# Fitting a minibinder to a helical face of a GNAT acetyltransferase

The chemical problem at this site is how to cover a long, mixed surface. The target, a GNAT family N-acetyltransferase from Alteromonadales, presents mostly helices, with greasy side chains lying among polar and charged ones. A binder has to bury the former without leaving the latter short of partners. All structures and outcomes here are computed, so each binding verdict is a prediction from a modeled interface, not a measurement.

Target sequence: MINIIANGSVAGEDGKAHLYEVKEGIDLLKTMKIQSDWTDAFIKRFSQLIIDNPSTTQAALITDNNLQDSHWDWINKAIHLNTSDYIWFSLEIDNHIQAVVVIFHPKKSRIEDRDVYYIDYLAVAPWNRVIGQDQRQFKGLGSLLLKEAGKYIDSHLLYQYGFSLHSLPQAATYYQRIGMVDFGPDPTKDNLHYFEMDSVKSEVFVYA

Starting minibinder, 78 residues: MMELNREEQGLAVFSKLRRENAFKMLSYFFPITEEVVKEVRELVLEDAKEFAKENGLDVSEEKIEKLIDEVEKIPLPF

Structure prediction before any mutation:
Amino acid sequence: MINIIANGSVAGEDGKAHLYEVKEGIDLLKTMKIQSDWTDAFIKRFSQLIIDNPSTTQAALITDNNLQDSHWDWINKAIHLNTSDYIWFSLEIDNHIQAVVVIFHPKKSRIEDRDVYYIDYLAVAPWNRVIGQDQRQFKGLGSLLLKEAGKYIDSHLLYQYGFSLHSLPQAATYYQRIGMVDFGPDPTKDNLHYFEMDSVKSEVFVYA
Amino acid sequence: MMELNREEQGLAVFSKLRRENAFKMLSYFFPITEEVVKEVRELVLEDAKEFAKENGLDVSEEKIEKLIDEVEKIPLPF
Repeated sequence: MINIIANGSVAGEDGKAHLYEVKEGIDLLKTMKIQSDWTDAFIKRFSQLIIDNPSTTQAALITDNNLQDSHWDWINKAIHLNTSDYIWFSLEIDNHIQAVVVIFHPKKSRIEDRDVYYIDYLAVAPWNRVIGQDQRQFKGLGSLLLKEAGKYIDSHLLYQYGFSLHSLPQAATYYQRIGMVDFGPDPTKDNLHYFEMDSVKSEVFVYA
Repeated sequence: MMELNREEQGLAVFSKLRRENAFKMLSYFFPITEEVVKEVRELVLEDAKEFAKENGLDVSEEKIEKLIDEVEKIPLPF
């Protein structure tokens, strides 16, 4: 079952206001749409980068252009991450899925003696991030989605704010900027850095 | 694999990834029959030609078909 949990408007690259909806839940049809639309957009952009940058390795292009999540299989994730320990949120504008977050709970905090929620996967659509020379259609949608997810979790679950994640290298600067503490690389998660935001900072972030 | 210039390399990567995603999505719902393989090839070929046209790539349709033939020899990662 998919539920609308928030709505509002954002300015697009075209300078116009666009209505958005934030939804809780996921189904197979939605994940097929994400997989098809986002992967097609990644492939076109990545292939153009190869053409335009003949002396740059493919690995460097991936690292430098926010493509580290381009291999994510959203159908596989929806099939396997659909138990009661997982909550999915998505943001939609103009019948397109613009951002998705998958949350696992509970996780133990490394800062406080209590449970927090864990951001397992967070991504914006390829047209909403900087890849090569392309401008983003909508800015700030990752933050918008995280804040609405946090409000929902606060009001519908027993957690008192606070969340953690392991960051792709491309996103680490963002998580530092919003006030998360970097605990360094975690060997159990391919040396991705573990980040956590305590309950006080998290409440400020979610309602800012 | 044949020697490729930068535009041909980009088109080969496009074709490889497009093919991989098509099979990945279909494999969740259908057995991969010989007919499915043929239909995926036609889809990938059409998409590769359109990508080349949209981006002004100097690659003949004959070369694109040969690229797709080579791409089909690459094992799927799943």

The binder lays its first helix along the site. At one end, its R6 reaches target I51 and P54. In the middle, its V13, F14 and L17 cover target I43, F46 and I50. At the other end, its M25, Y28 and F29 meet a patch including target L28, M32, I75 and I79.

Each mutant is compared with the reference, meaning the best design so far, initially the starting sequence. Mutations always refer to the binder.

## F14Q and K24R

Where F14Q and K24R are made, predicted affinity slips. Both lie on the first helix. F14 rests against target I43 and K44, with a backbone hydrogen bond to S47. Glutamine still touches I43 and bonds to S47 but gives up K44, as does binder F51. R24 adds a salt bridge to target D73, which the lysine only leans on. The new charge pair may not repay the lost aromatic packing, though the two effects can't be separated.

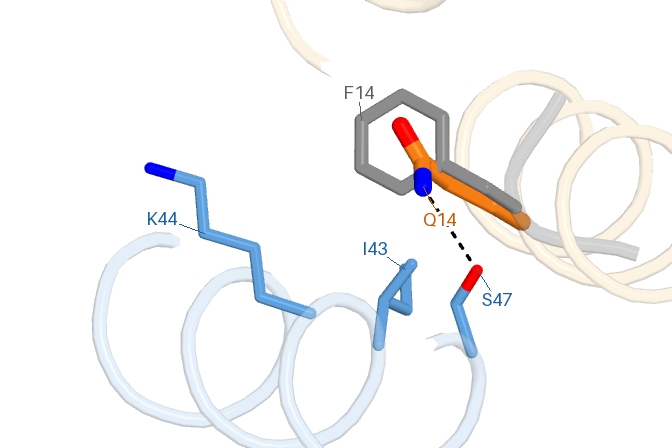
F14Q beside target I43, K44 and S47, with the old side chain gray, the new one orange and target residues blue. Here and below, any dashes link polar atoms that lie close in one sampled model; the text counts only contacts that most of the models share.

## F14V and K24H

Quick pass on F14V with K24H: predicted binding seems to suffer badly. The model finds no reliable placement, so there are no new contacts to read. Valine is much smaller than phenylalanine and less comfortable in a helix, while histidine lacks lysine's reach and dependable charge near target D73. Either could contribute.

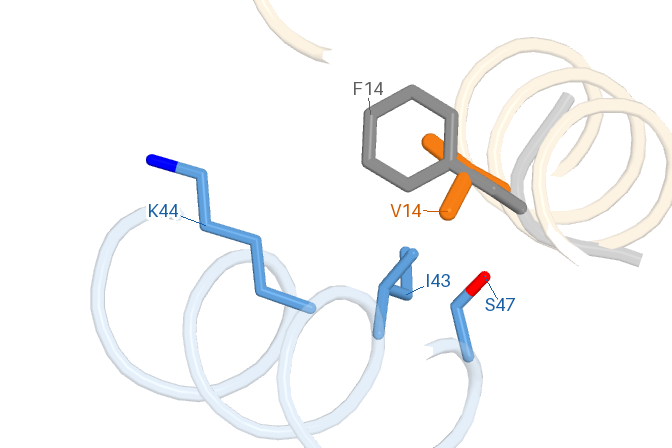
F14V with target I43, K44 and S47.

## M25F and F51W

The M25F/F51W mutant is one to drop, with weaker predicted binding. Flexible M25 fits among target M32, Q35, S36 and I75, whereas the ring reaches only M32 and I75. Binder N21 also loses its hydrogen bond to target Q35. On the second helix, W51 extends the old contact with target K44 and S47 to Q48 and I51. That broader coverage doesn't rescue the pair, possibly because of the poorer fit around position 25.

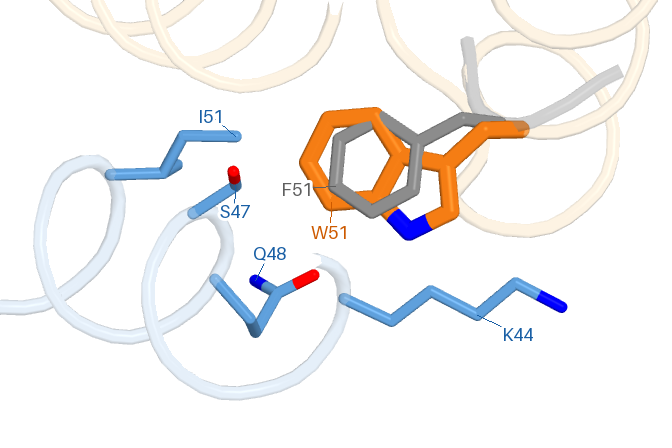
F51W with target K44, S47, Q48 and I51.

## E7W and L57F

Here E7W and L57F sharply lower predicted binding. In the reference, first-helix E7 grazes target I51, and L57 sits against it from a loop. Two larger aromatics might crowd that spot, but the mutant has no trustworthy pose to check this against.

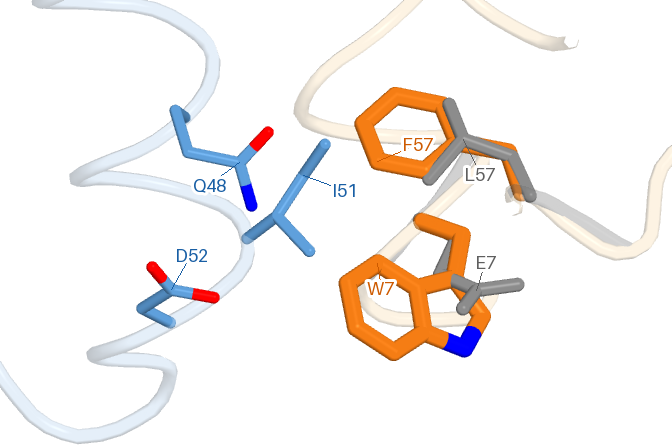
L57F and E7W laid onto the earlier design's pose, with target Q48, I51 and D52.

## R6L and L17I

According to the prediction, R6L plus L17I makes the binder far worse at holding the target. No convincing complex emerges. R6 donates a hydrogen bond to the backbone of target I51, which a leucine side chain cannot do. L17 nestles against target I43 and F46, and isoleucine, though equally greasy, branches closer to the backbone and may fit differently.

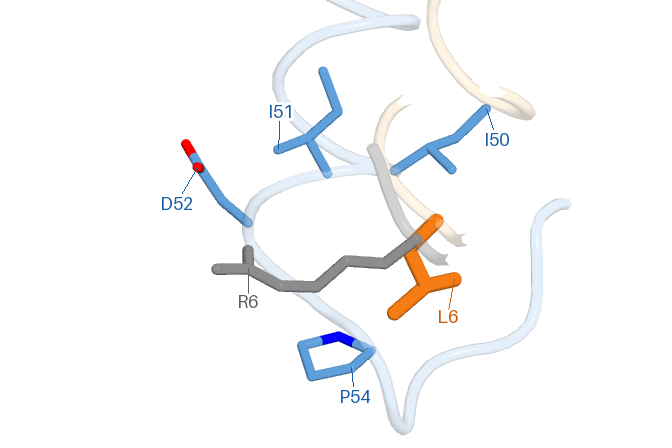
R6L with target I50, I51, D52 and P54.

## R6Q and N55L

Where R6Q and N55L are introduced, modeled affinity falls steeply, and the binder's position becomes uncertain. Glutamine can donate hydrogen bonds, but it is shorter than arginine and neutral, so it may be a poor substitute at the target backbone. N55, on the second helix, only brushes target Q48, a polar neighbor with little to offer leucine.

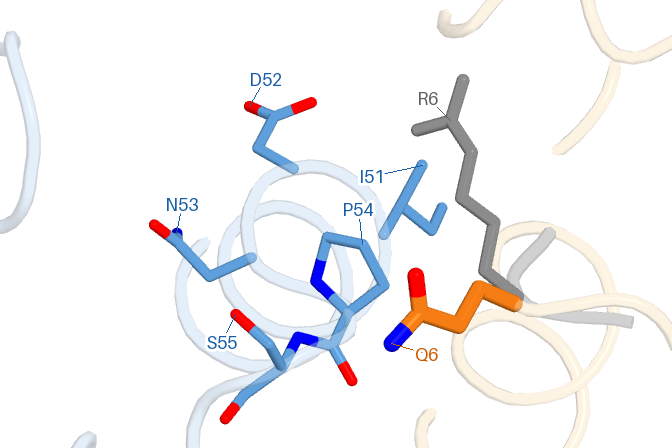
R6Q laid onto the earlier design's pose, with target I51, D52, N53, P54 and S55.

## E7K and K24L

Quick pass on E7K with K24L: the pair seems to help predicted binding. K7, like the glutamate, hardly reaches target I51. L24 stays against target D73 and adds contact with Q35. Elsewhere, binder R6 gains a hydrogen bond to the backbone of target T56, and P77, in the binder's tail, settles against target F46 and Q58.

Leucine favors helices and may pack well at this edge, while the charge reversal at position 7 could influence nearby R6. Neither mutation is tested alone, so they share the credit. Both carry forward into the new reference.

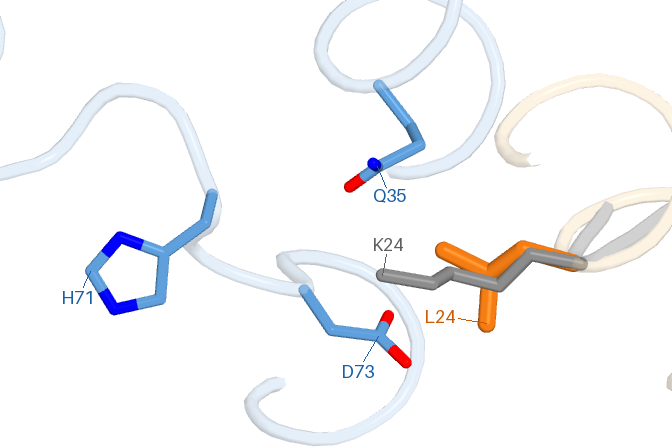
K24L with target Q35, H71 and D73.

## K7F and F29M

The K7F/F29M mutant is a drop, predicted to bind far worse and lacking a dependable pose. F29, on the first helix, covers target L28 and M32. Methionine keeps the nonpolar character but trades a rigid face for a flexible chain. Meanwhile, F7 puts a greasy ring where lysine has almost no target contact, so it may have little to bury.

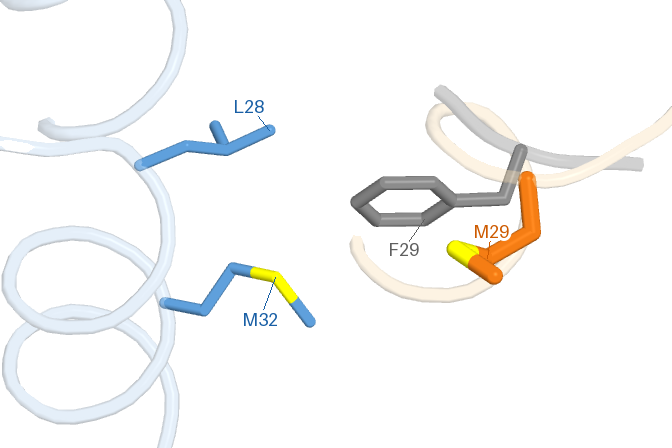
F29M laid onto the earlier design's pose, with target L28 and M32.

## L17P and P77E

Here L17P and P77E cut predicted binding drastically, leaving no credible docking arrangement. Proline lacks the backbone NH that a helix needs, so it probably distorts the main binding helix as well as removing leucine's contact with target I43 and F46. P77E puts a charge where proline meets target F46, Q58, A59 and I62, a mostly nonpolar group.

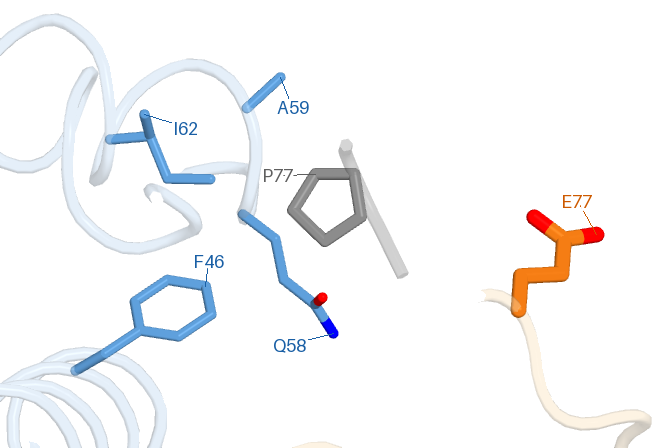
P77E laid onto the earlier design's pose, with target F46, Q58, A59 and I62.

## R6F and V13A

According to the prediction, R6F with V13A leaves the binder much worse at holding the target. In the reference, R6 hydrogen bonds to the backbone of target I50, N53 and T56. Phenylalanine lies against I51 and P54 but makes none of those bonds. V13 covers target F46 and I50, while alanine merely skims S47 and I50. The mutant thus sheds both polar anchoring and hydrophobic packing, which plausibly explains the size of the loss.

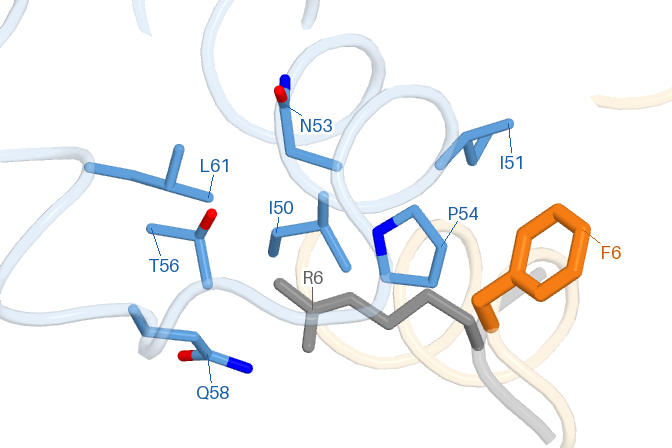
R6F with target I50, I51, N53, P54, T56, Q58 and L61.

## K7R and L24V

Where K7R and L24V are made, expected affinity plunges. The binder shifts, and neither new residue keeps a consistent hold on the target. The contacts of L24 with target Q35 and D73 disappear, and binder M25 comes away from target M32 and I75. Valine's shorter reach and weaker helix preference may unsettle this end, although R7 could also play a part.

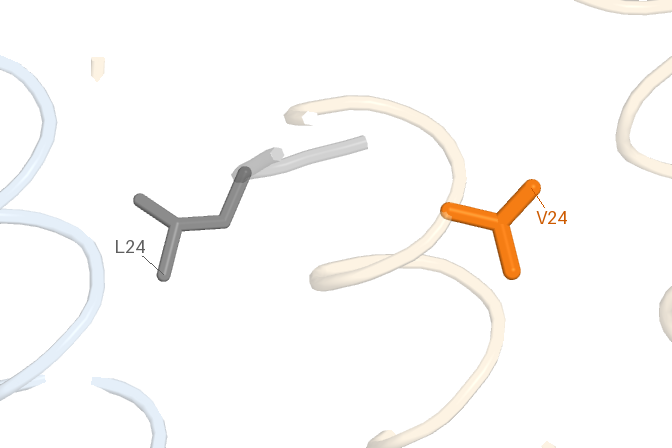
L24V with the old binder laid onto the new pose, where no target residue is close enough to draw.

## L24H and M25Y

Quick pass on L24H with M25Y: it seems to hurt binding in the model. H24 gains a hydrogen bond to target D73 but lets go of Q35. Y25 touches target M32 and I75 while missing Q35 and S36, and binder N21 loses its bond to Q35. M25F shows the same pattern, which suggests that a ring fits here less well than methionine.

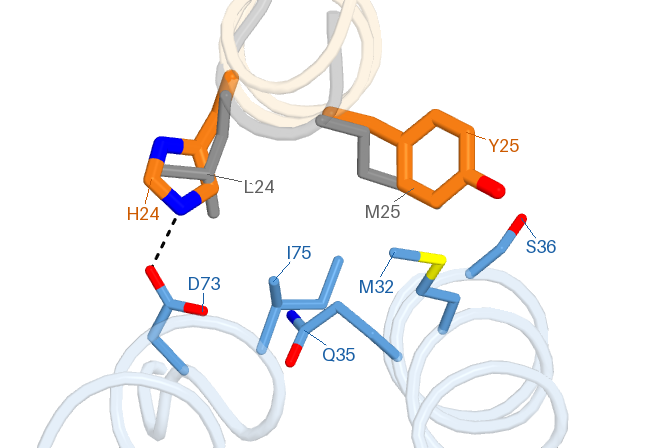
M25Y and L24H with target M32, Q35, S36, D73 and I75.

## K7W and E54Y

The K7W/E54Y mutant is another drop, with much weaker predicted binding. E54, on the second helix, forms a salt bridge with target K44 that neutral tyrosine cannot reproduce. W7 again places an aromatic at the fringe near target I51. Since the model cannot place this binder with confidence, the blame stays unassigned.

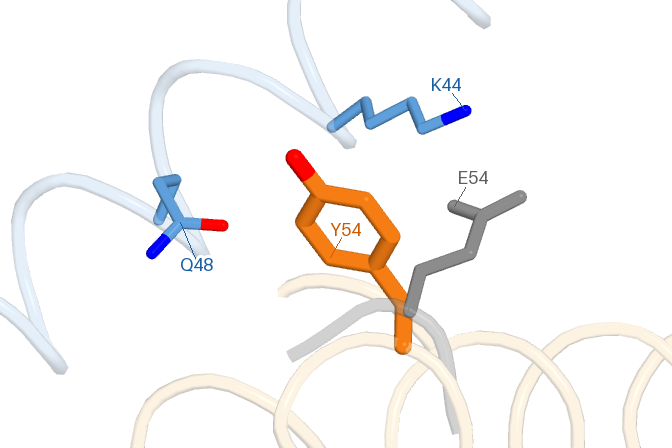
E54Y laid onto the earlier design's pose, with target K44 and Q48.

## K7R and Q9R

Here K7R and Q9R lower predicted binding. R7 makes fuller contact with target I51, but R9 loses glutamine's light touch on target I50 and Q58. Binder R6, although unchanged, loses its packing against target I50 and its bonds to the backbone of I50 and N53. Clustering arginines on this stretch of helix may push R6 out of position.

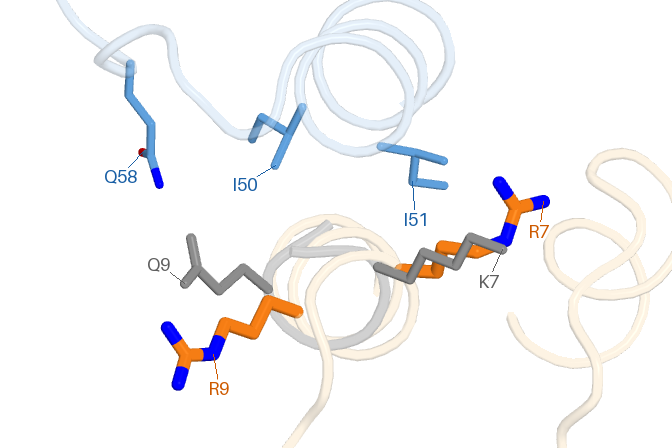
K7R and Q9R with target I50, I51 and Q58.

## R6Y and Y28I

According to the prediction, R6Y with Y28I greatly weakens the binder's hold. Y6 rests on target I51 and P54 without arginine's backbone bonds, despite its hydroxyl. At the helix's other end, Y28 hydrogen bonds to target D73 and covers I75 and I79. Isoleucine touches M32 and I75 but loses D73 and I79. Stripping polar anchors from both ends is a likely cause.

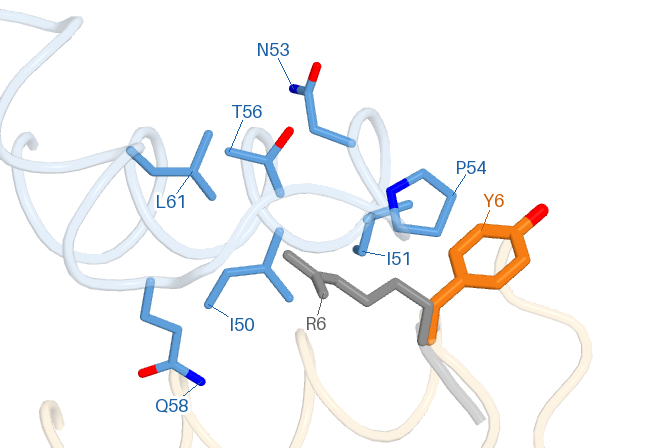
R6Y with target I50, I51, N53, P54, T56, Q58 and L61.

## R18K and F23L

Where R18K and F23L are made, predicted affinity climbs. Both sit on the first helix. K18 preserves arginine's salt bridge with target D40 and adds packing against I43, so its charged tip and hydrocarbon stem each have a partner. Position 23 makes no lasting target contact with either residue, so the contacts don't explain any effect it has. Binder R6 gains packing on target I51, while P77 releases target F46, Q58 and I62. Both mutations are kept, with their separate contributions unknown.

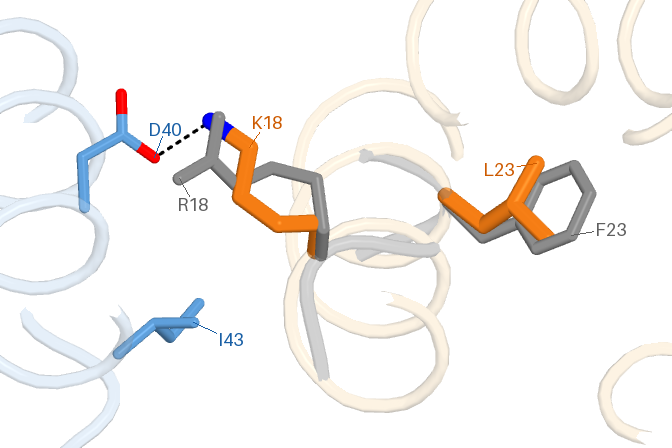
R18K and F23L with target D40 and I43.

## The overall best design

The best design carries E7K, R18K, F23L and K24L. It is predicted to bind far better than the start, and its interface is modeled with confidence.

Final sequence: MMELNRKEQGLAVFSKLKRENALLMLSYFFPITEEVVKEVRELVLEDAKEFAKENGLDVSEEKIEKLIDEVEKIPLPF

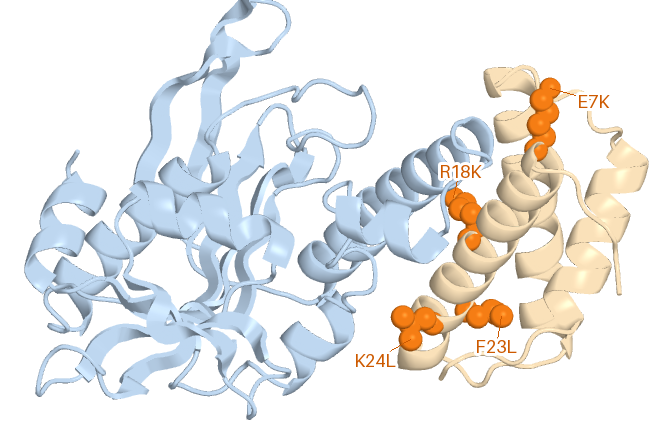
The whole final complex, with the target pale blue, the binder pale orange and side chains that differ from the start as orange spheres.

## What this target wants

The predictions favor a continuous helix with a hydrophobic middle and polar anchors near each end, though paired mutations make each preference an inference. Binder R6 supplies a long hydrogen bond donor for the target backbone at I50, N53 and T56. Binder V13, F14 and L17 provide nonpolar bulk over target I43, F46 and I50, beside K18, whose positive charge meets target D40.

Farther along, the models favor an amide at binder N21 for target Q35, leucine at 24, flexible methionine at 25, tyrosine at 28 for target D73 and I79, and phenylalanine at 29 over target L28 and M32. Binder F51 and L57 support the helix by covering target I51. The tail's contacts appear dispensable.

The predictions argue against replacing R6 or crowding it with arginines, putting aromatics at 7 or 25, shrinking 13 or 14, and putting proline in the binding helix. An extra polar bond to target D73 from position 24 does not, in these mutants, make up for packing lost elsewhere.